Mutating a nanobody against RecQ-mediated genome instability protein 2

The target was RecQ-mediated genome instability protein 2 from flowering plants (Mesangiospermae), possibly a single domain of it.

Target sequence: MDYKLAALKLMSGQLKDVSTSKSGMTFGGILFQRAWIQGTLVAQTEQGRFYVDDGTGIVELQLSNEHLLRNWKIGMYVMTIGLLFMRTGEPPLIRVHKMVDLSGSPDREAMWYLEVIEAYKMFYDFSFEE

Starting nanobody, numbered sequentially along the chain: QVQLQESGGGLVQAGGSLRLSCAASGHTSSIVDTGWFRQAPGKEREFVGAIDSEGDFTSYADSVKDRFTISRDNAKNTVYLEMNNLKPEDTAVYYCAAREEYYGSESDPNAYDYWGQGTQVTVSS

Computed backbone of the complex, before any changes:
Amino acid sequence: MDYKLAALKLMSGQLKDVSTSKSGMTFGGILFQRAWIQGTLVAQTEQGRFYVDDGTGIVELQLSNEHLLRNWKIGMYVMTIGLLFMRTGEPPLIRVHKMVDLSGSPDREAMWYLEVIEAYKMFYDFSFEE
Amino acid sequence: QVQLQESGGGLVQAGGSLRLSCAASGHTSSIVDTGWFRQAPGKEREFVGAIDSEGDFTSYADSVKDRFTISRDNAKNTVYLEMNNLKPEDTAVYYCAAREEYYGSESDPNAYDYWGQGTQVTVSS
């Protein structure tokens, strides 16, 4: 299975449980490189950098040159998918490959929490299967 | 195992330009980022900028923003640092570095696994 192509659906608060090793990053025993996070843009830290808050934690976003051409504003609810970088003393960073403004779809925020719970129960919690 | 070799350093007058090259060899497919750092005598090694392996993301230190550009040619496994409007305070040994891990900040030298030997850039006033 090519884990480099798959993104894990996560709440930001779960990122503290990501393990790093010479083999890569794992969550619940699953090897991965990309995270799918949805939340509200709450601050711009510098050109092309935002904090996103999903109610469980803060993640920093680094936007590609392509995404910088869009007018992203604080208060937007966004979907982001990209490479996850764990950092000491700083929020986790996502290098964004895909970003979508979901502000016009308020039910997507409520459904997101349920989608992450479903993913956790089905894939990330190996003790659940026992 | 990745080897990095810088080239292109030299003496230039203030306001001038230089382009540095960082040629990578070995197991380069595992590289996530290539970064440029510099160190002036008596100072700490300072982040200059970085580029990801695809060339889609670049970052720069505030002190060089809008004057320096990082690019890459993946066919040659080479990353470039194009330095314009050089100032005497840009005088330093410039190092390229590569990292394979998704841990650590791109601006933290300790996050980088491989380092070149450095190339001297001297900017006269």

All structures and binding effects described here were computed, not measured.

The first candidate carried Tyr103Arg in CDR3, and its predicted binding was much weaker than that of the starting nanobody, the initial working design. Tyr103 had packed against target Met86 and hydrogen-bonded to Thr88. With arginine, no reliable complex emerged, suggesting that a flexible, charged chain could not replace the ring.

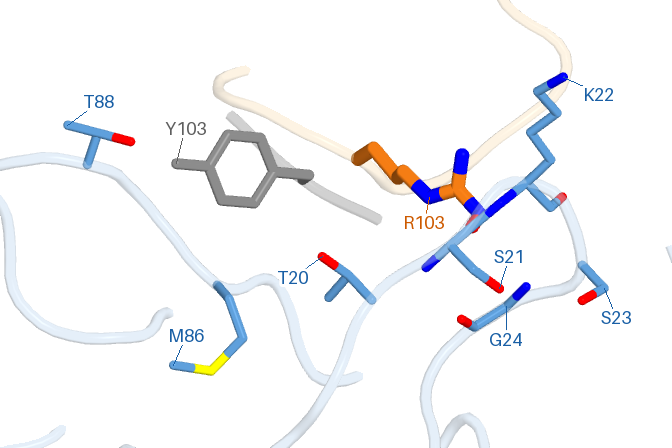
Tyr103Arg near target Thr20, Met86 and Thr88, with the old side chain gray, the new one orange and target residues blue. In every panel, a dashed line is a polar contact in that particular model; the text goes by what most predictions agree on, which may be fewer bonds.

Phe57Tyr in CDR2, paired with Ser105Gly in CDR3, left predicted binding about the same, and neither was kept. Phe57 had rested against target Gln62, Leu63, Ser64, Arg95, Val96 and His97. Tyrosine retained the first four contacts and hydrogen-bonded to the Val96 backbone, while position 105 stayed peripheral. Losses elsewhere, including binder Glu106's salt bridge to target Arg95, may have offset the new bond.

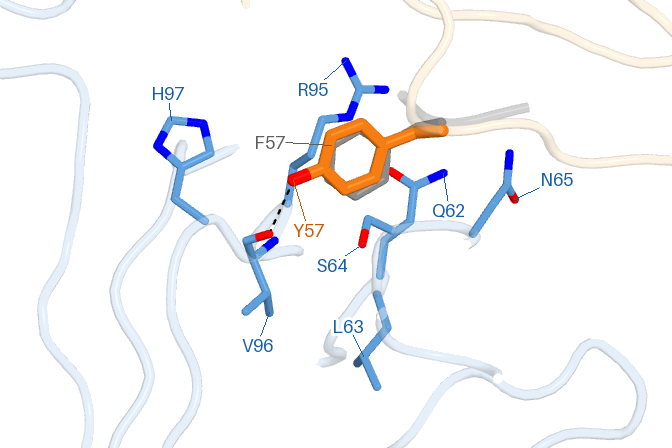
Phe57Tyr beside target Gln62 to Asn65 and Arg95 to His97.

Asp56Ser in CDR2 with Tyr102Val in CDR3 was predicted to impair binding. Position 56 lost its backbone hydrogen bond to target Asn65. Tyr102 had packed on target Gln33, Leu83 and Phe85 and hydrogen-bonded to Gln33 and the Met86 backbone, whereas the shorter valine only packed on Met25 and Phe85. Either mutation could have been responsible.

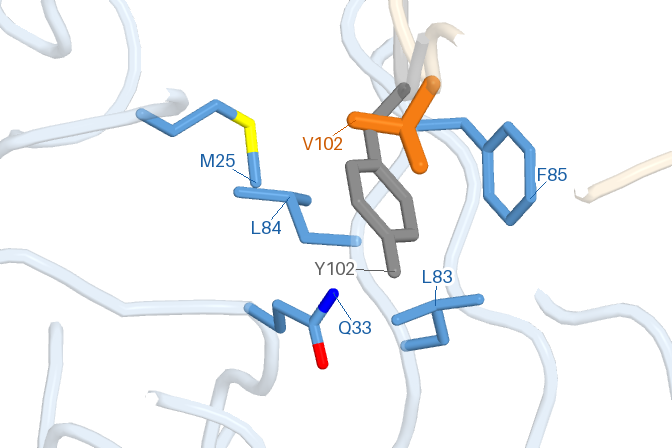
Tyr102Val among target Met25, Gln33, Leu83, Leu84 and Phe85.

With Asp33Glu in CDR1, the nanobody was expected to be a far weaker binder. Asp33 had formed a salt bridge with target Arg95. Glutamate preserved the charge, yet the variant could not be placed with confidence, so one extra methylene may have put the carboxylate in the wrong spot.

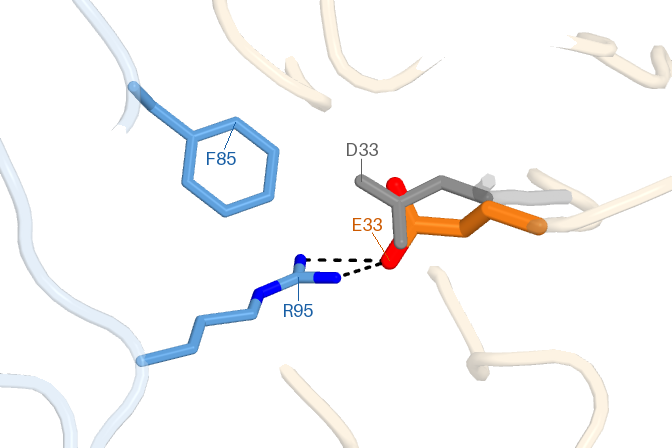
Asp33Glu next to target Phe85 and Arg95.

Gly104Ser in CDR3 made predicted binding weaker. The glycine backbone had hydrogen-bonded to that of target Met86, but serine only grazed Phe85 and Met86. Binder Val32 also left target Phe85, and binder Ser59 lost its hydrogen bonds to target Arg49 and Gln62. Such a close backbone approach probably left little room for a side chain.

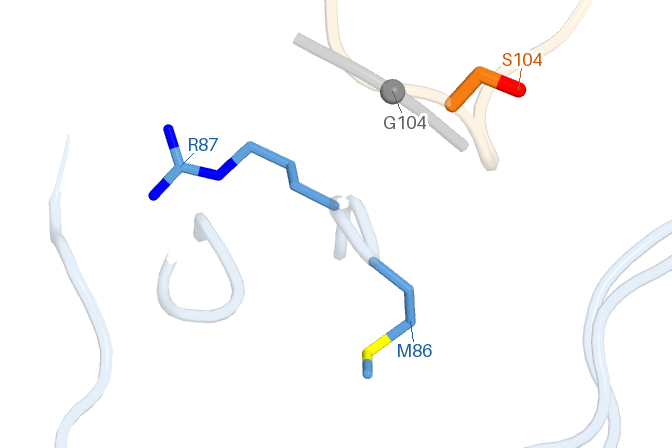
Gly104Ser alongside target Met86 and Arg87.

The combination of Asp56Gly and Ser105Arg was predicted to impair binding severely. Asp56 had made the backbone bond to target Asn65, Ser105 had brushed target Arg87 and Glu90, and the variant had no dependable binding mode. Glycine may have loosened CDR2, or arginine may have been repelled by Arg87, but the two effects could not be separated.

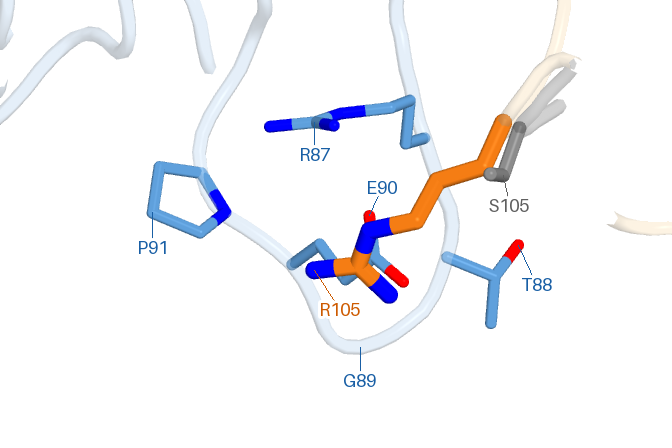
Ser105Arg, overlaid on the earlier design's pose, near target Arg87 to Pro91.

For Tyr103Thr, predicted binding was much weaker, with no trustworthy placement on the target. Threonine offered a hydroxyl, but presumably lacked the reach and flat surface that let tyrosine both bond to target Thr88 and cover Met86.

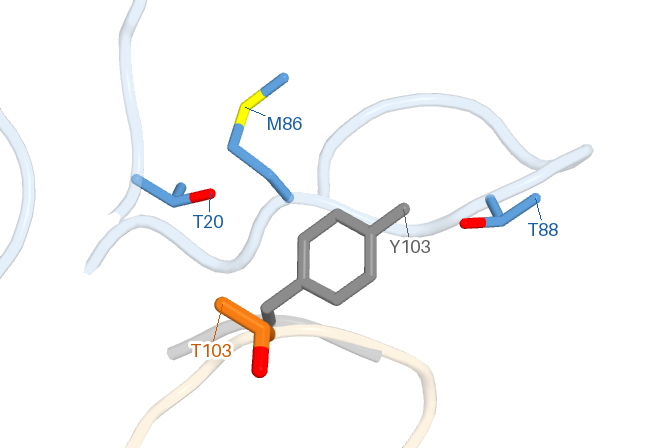
Tyr103Thr, superimposed on the earlier design's pose, with target Thr20, Met86 and Thr88.

Phe57Leu was expected to give a far weaker binder. The broad contact with target Gln62 to Ser64 and Arg95 to His97 gave way to an uncertain docking. Since tyrosine had been tolerated, this patch seemed to need an aromatic ring, beyond hydrophobicity alone.

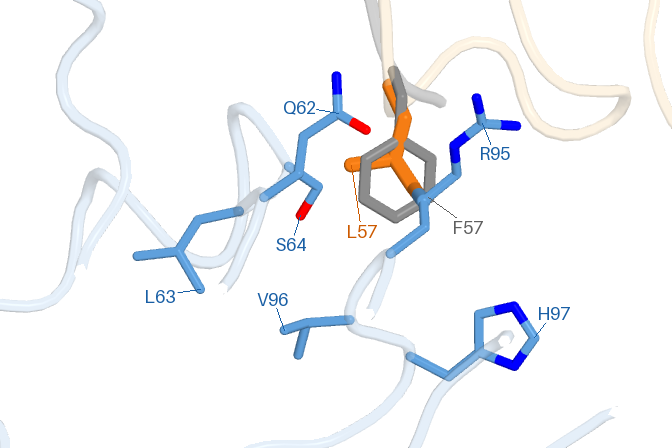
Phe57Leu against target Gln62 to Ser64 and Arg95 to His97.

Two CDR3 mutations, Arg99His and Tyr102Ser, together weakened predicted binding. Arg99 had packed on target Phe85 despite lying near the like-charged Arg95, while histidine made no lasting contact. Ser102 only skimmed target Leu83 to Phe85, and binder Val32 and Ser59 lost their contacts too. Any relief of repulsion apparently failed to pay for the lost packing.

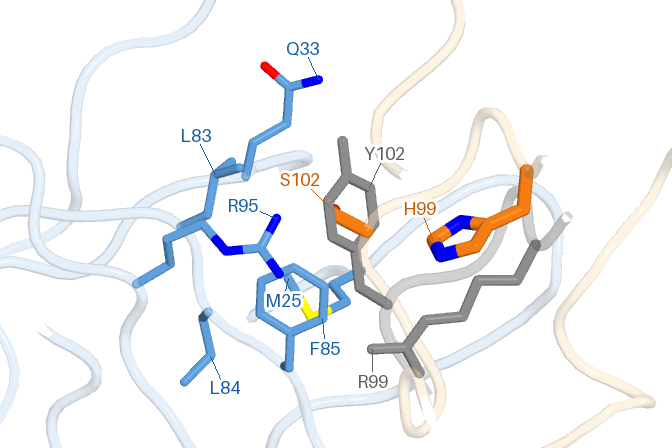
Tyr102Ser and Arg99His with target Met25, Gln33, Leu83 to Phe85 and Arg95.

Asp33Tyr was predicted to impair binding greatly, and no convincing complex was obtained. A bulky, neutral ring could not reproduce the salt bridge to target Arg95. Taken with the glutamate result, this suggested that both charge and length mattered here.

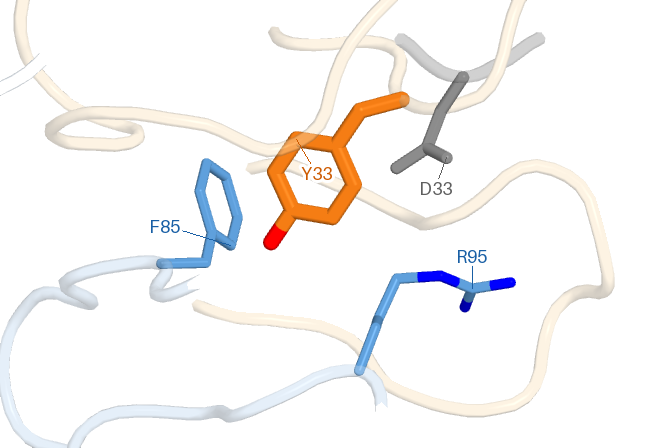
Asp33Tyr beside target Phe85 and Arg95.

Predicted binding was essentially unchanged by Ser105Thr, which was not adopted. Like serine, threonine made only glancing contact with target Arg87 and Glu90. Binder Ser59 lost its hydrogen bonds to target Arg49 and Gln62 without evident cost, suggesting that they were dispensable.

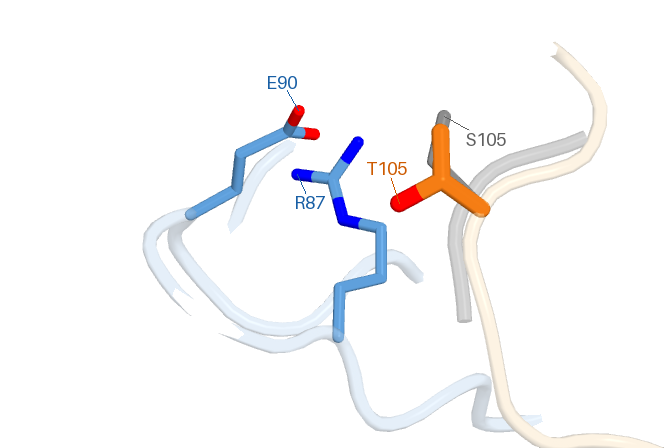
Ser105Thr near target Arg87 and Glu90.

The candidate with Ser59Met in CDR2 and Tyr103His was expected to be a weaker binder. Methionine traded serine's hydrogen bonds for faint contact with target Glu46, Arg49 and Gln62, and histidine held neither Met86 nor Thr88. Binder Val32 and Arg99 also came off target Phe85. The earlier results at position 103 made histidine a plausible cause, though it was not tested alone.

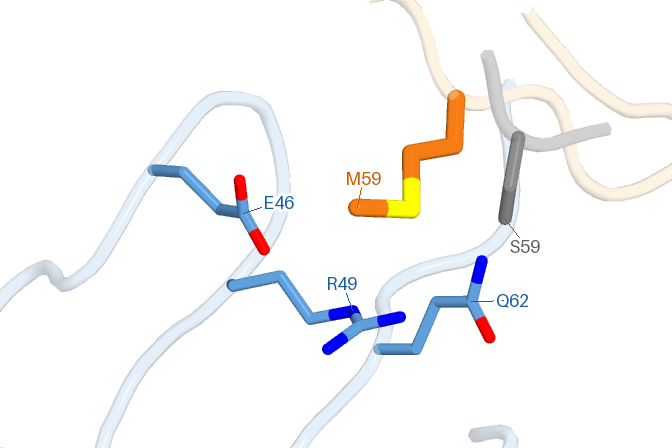
Ser59Met facing target Glu46, Arg49 and Gln62.

Glu101Lys with Tyr102Arg, both in CDR3, was predicted to improve binding, and this candidate became the working design. Glu101 had scarcely met target Phe85, and lysine found no stable partner. Arg102 kept tyrosine's packing on target Gln33, Leu83 and Phe85 and its backbone bond to Met86, adding packing on Met25 and a hydrogen bond to the Leu84 backbone. Elsewhere, binder Lys65 packed on target Gln47, and binder Ser105 bonded to target Glu90. Arginine's long chain and hydrogen-donating tip seemed well suited to this site, but a contribution from Lys101 could not be excluded.

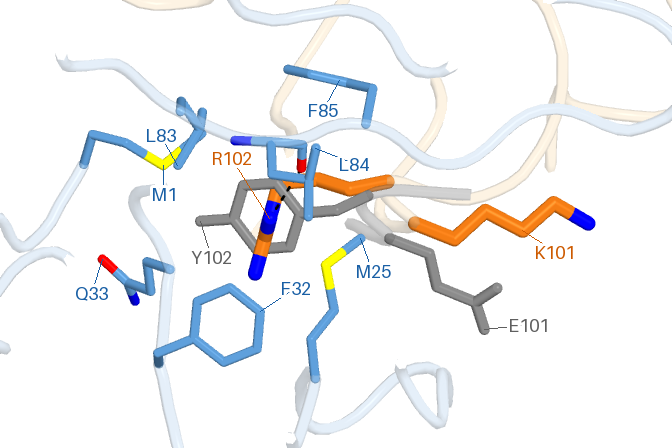
Tyr102Arg and Glu101Lys with target Met1, Met25, Phe32, Gln33 and Leu83 to Phe85.

Phe57Leu, now made in the new working design, again gave much weaker predicted binding. Phenylalanine had still covered target Gln62 to Ser64, Arg95 and Val96, and leucine left the nanobody without a well-defined position. The altered CDR3 evidently could not compensate for the missing ring.

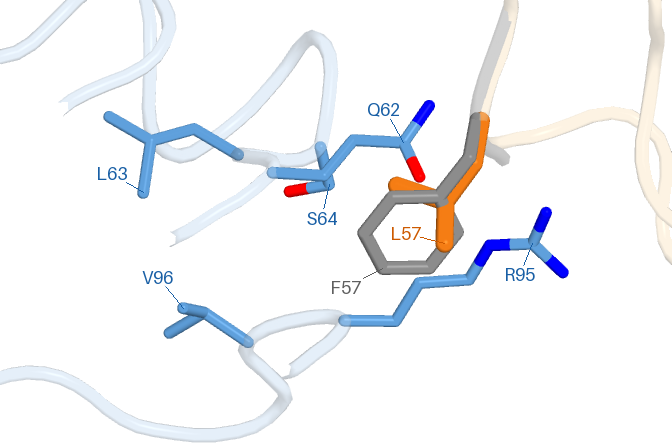
Phe57Leu, laid over the earlier design's pose, with target Gln62 to Ser64, Arg95 and Val96.

With Val32Ile in CDR1, predicted binding was stronger, and the mutation joined the working design. By this stage valine had only light contact with target Arg95, whereas isoleucine packed against Met1 and Phe85. One extra carbon probably let it reach these hydrophobic neighbors while preserving valine's branching near the backbone.

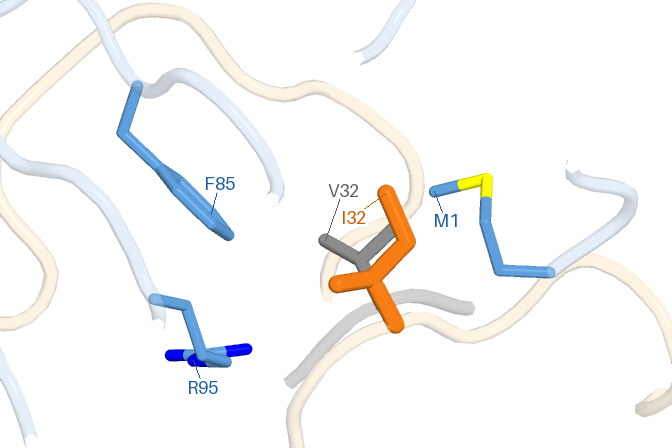
Val32Ile among target Met1, Phe85 and Arg95.

Ile32Leu plus Ser105Gly was expected to yield a far weaker binder. Ile32 had packed on target Met1 and Phe85, Ser105 had lain at the edge near Arg87 and Glu90, and the variant could not be docked reliably. Gly105 had appeared earlier without net harm, which pointed toward leucine's different branching, although that was in another background.

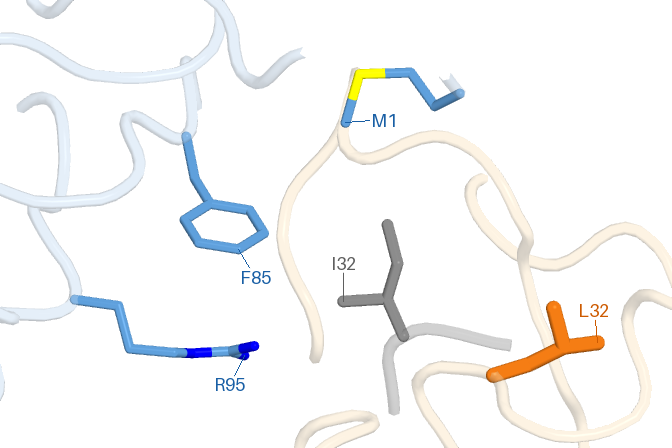
Ile32Leu with target Met1, Phe85 and Arg95.

Arg102Tyr together with Gly104Thr was predicted to impair binding sharply. Arg102 had by then hydrogen-bonded to the backbones of target Phe32, Gln33, Leu84 and Met86, while tyrosine only packed on Tyr3, Gln33 and Leu83. Thr104 lost the backbone bond to target Met86, and binder Tyr103 shifted from target Met86 and Thr88 to Met25. Since tyrosine had bonded to Met86 in the starting design, crowding by threonine may have displaced the loop.

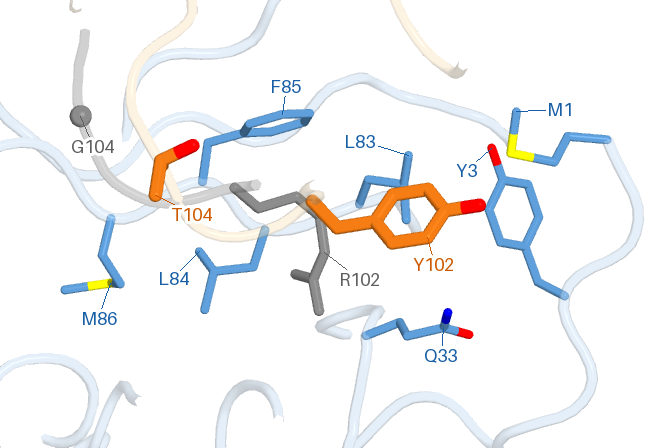
Arg102Tyr and Gly104Thr near target Met1, Tyr3, Gln33 and Leu83 to Met86.

The best design overall carried Val32Ile, Glu101Lys and Tyr102Arg. Its predicted binding was much stronger than the starting nanobody's, although the modelled interface was only moderately confident.

Final sequence: QVQLQESGGGLVQAGGSLRLSCAASGHTSSIIDTGWFRQAPGKEREFVGAIDSEGDFTSYADSVKDRFTISRDNAKNTVYLEMNNLKPEDTAVYYCAAREKRYGSESDPNAYDYWGQGTQVTVSS

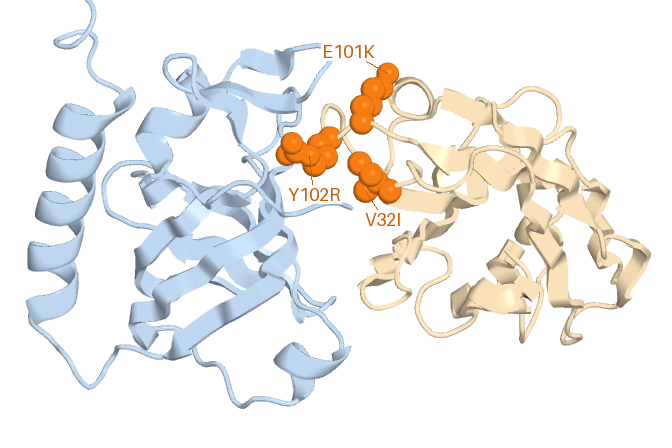
The final complex, with the target pale blue, the binder pale orange and side chains that differ from the start as orange spheres.

Overall, the predictions favored a binder that gripped the target from Leu83 to Thr88 with CDR3. That meant arginine at 102 for packing and backbone hydrogen bonds, tyrosine at 103 against target Met86 and Thr88, and glycine at 104 for close backbone pairing. They also favored isoleucine at binder position 32 against target Met1 and Phe85, aspartate at 33 opposite target Arg95, and an aromatic ring at 57 over target Gln62 to Ser64. Binder Asp56 and Arg99 appeared worth retaining, though neither was mutated alone, and Glu106 kept a salt bridge to target Arg49. Position 105 tolerated threonine as well as serine.

The predictions argued against small side chains at 102, replacing Tyr103, adding a side chain at 104, lengthening or neutralizing Asp33, and leucine at 57 or, less certainly, at 32. Shape seemed to matter as much as chemical class, since even conservative swaps could greatly weaken predicted binding.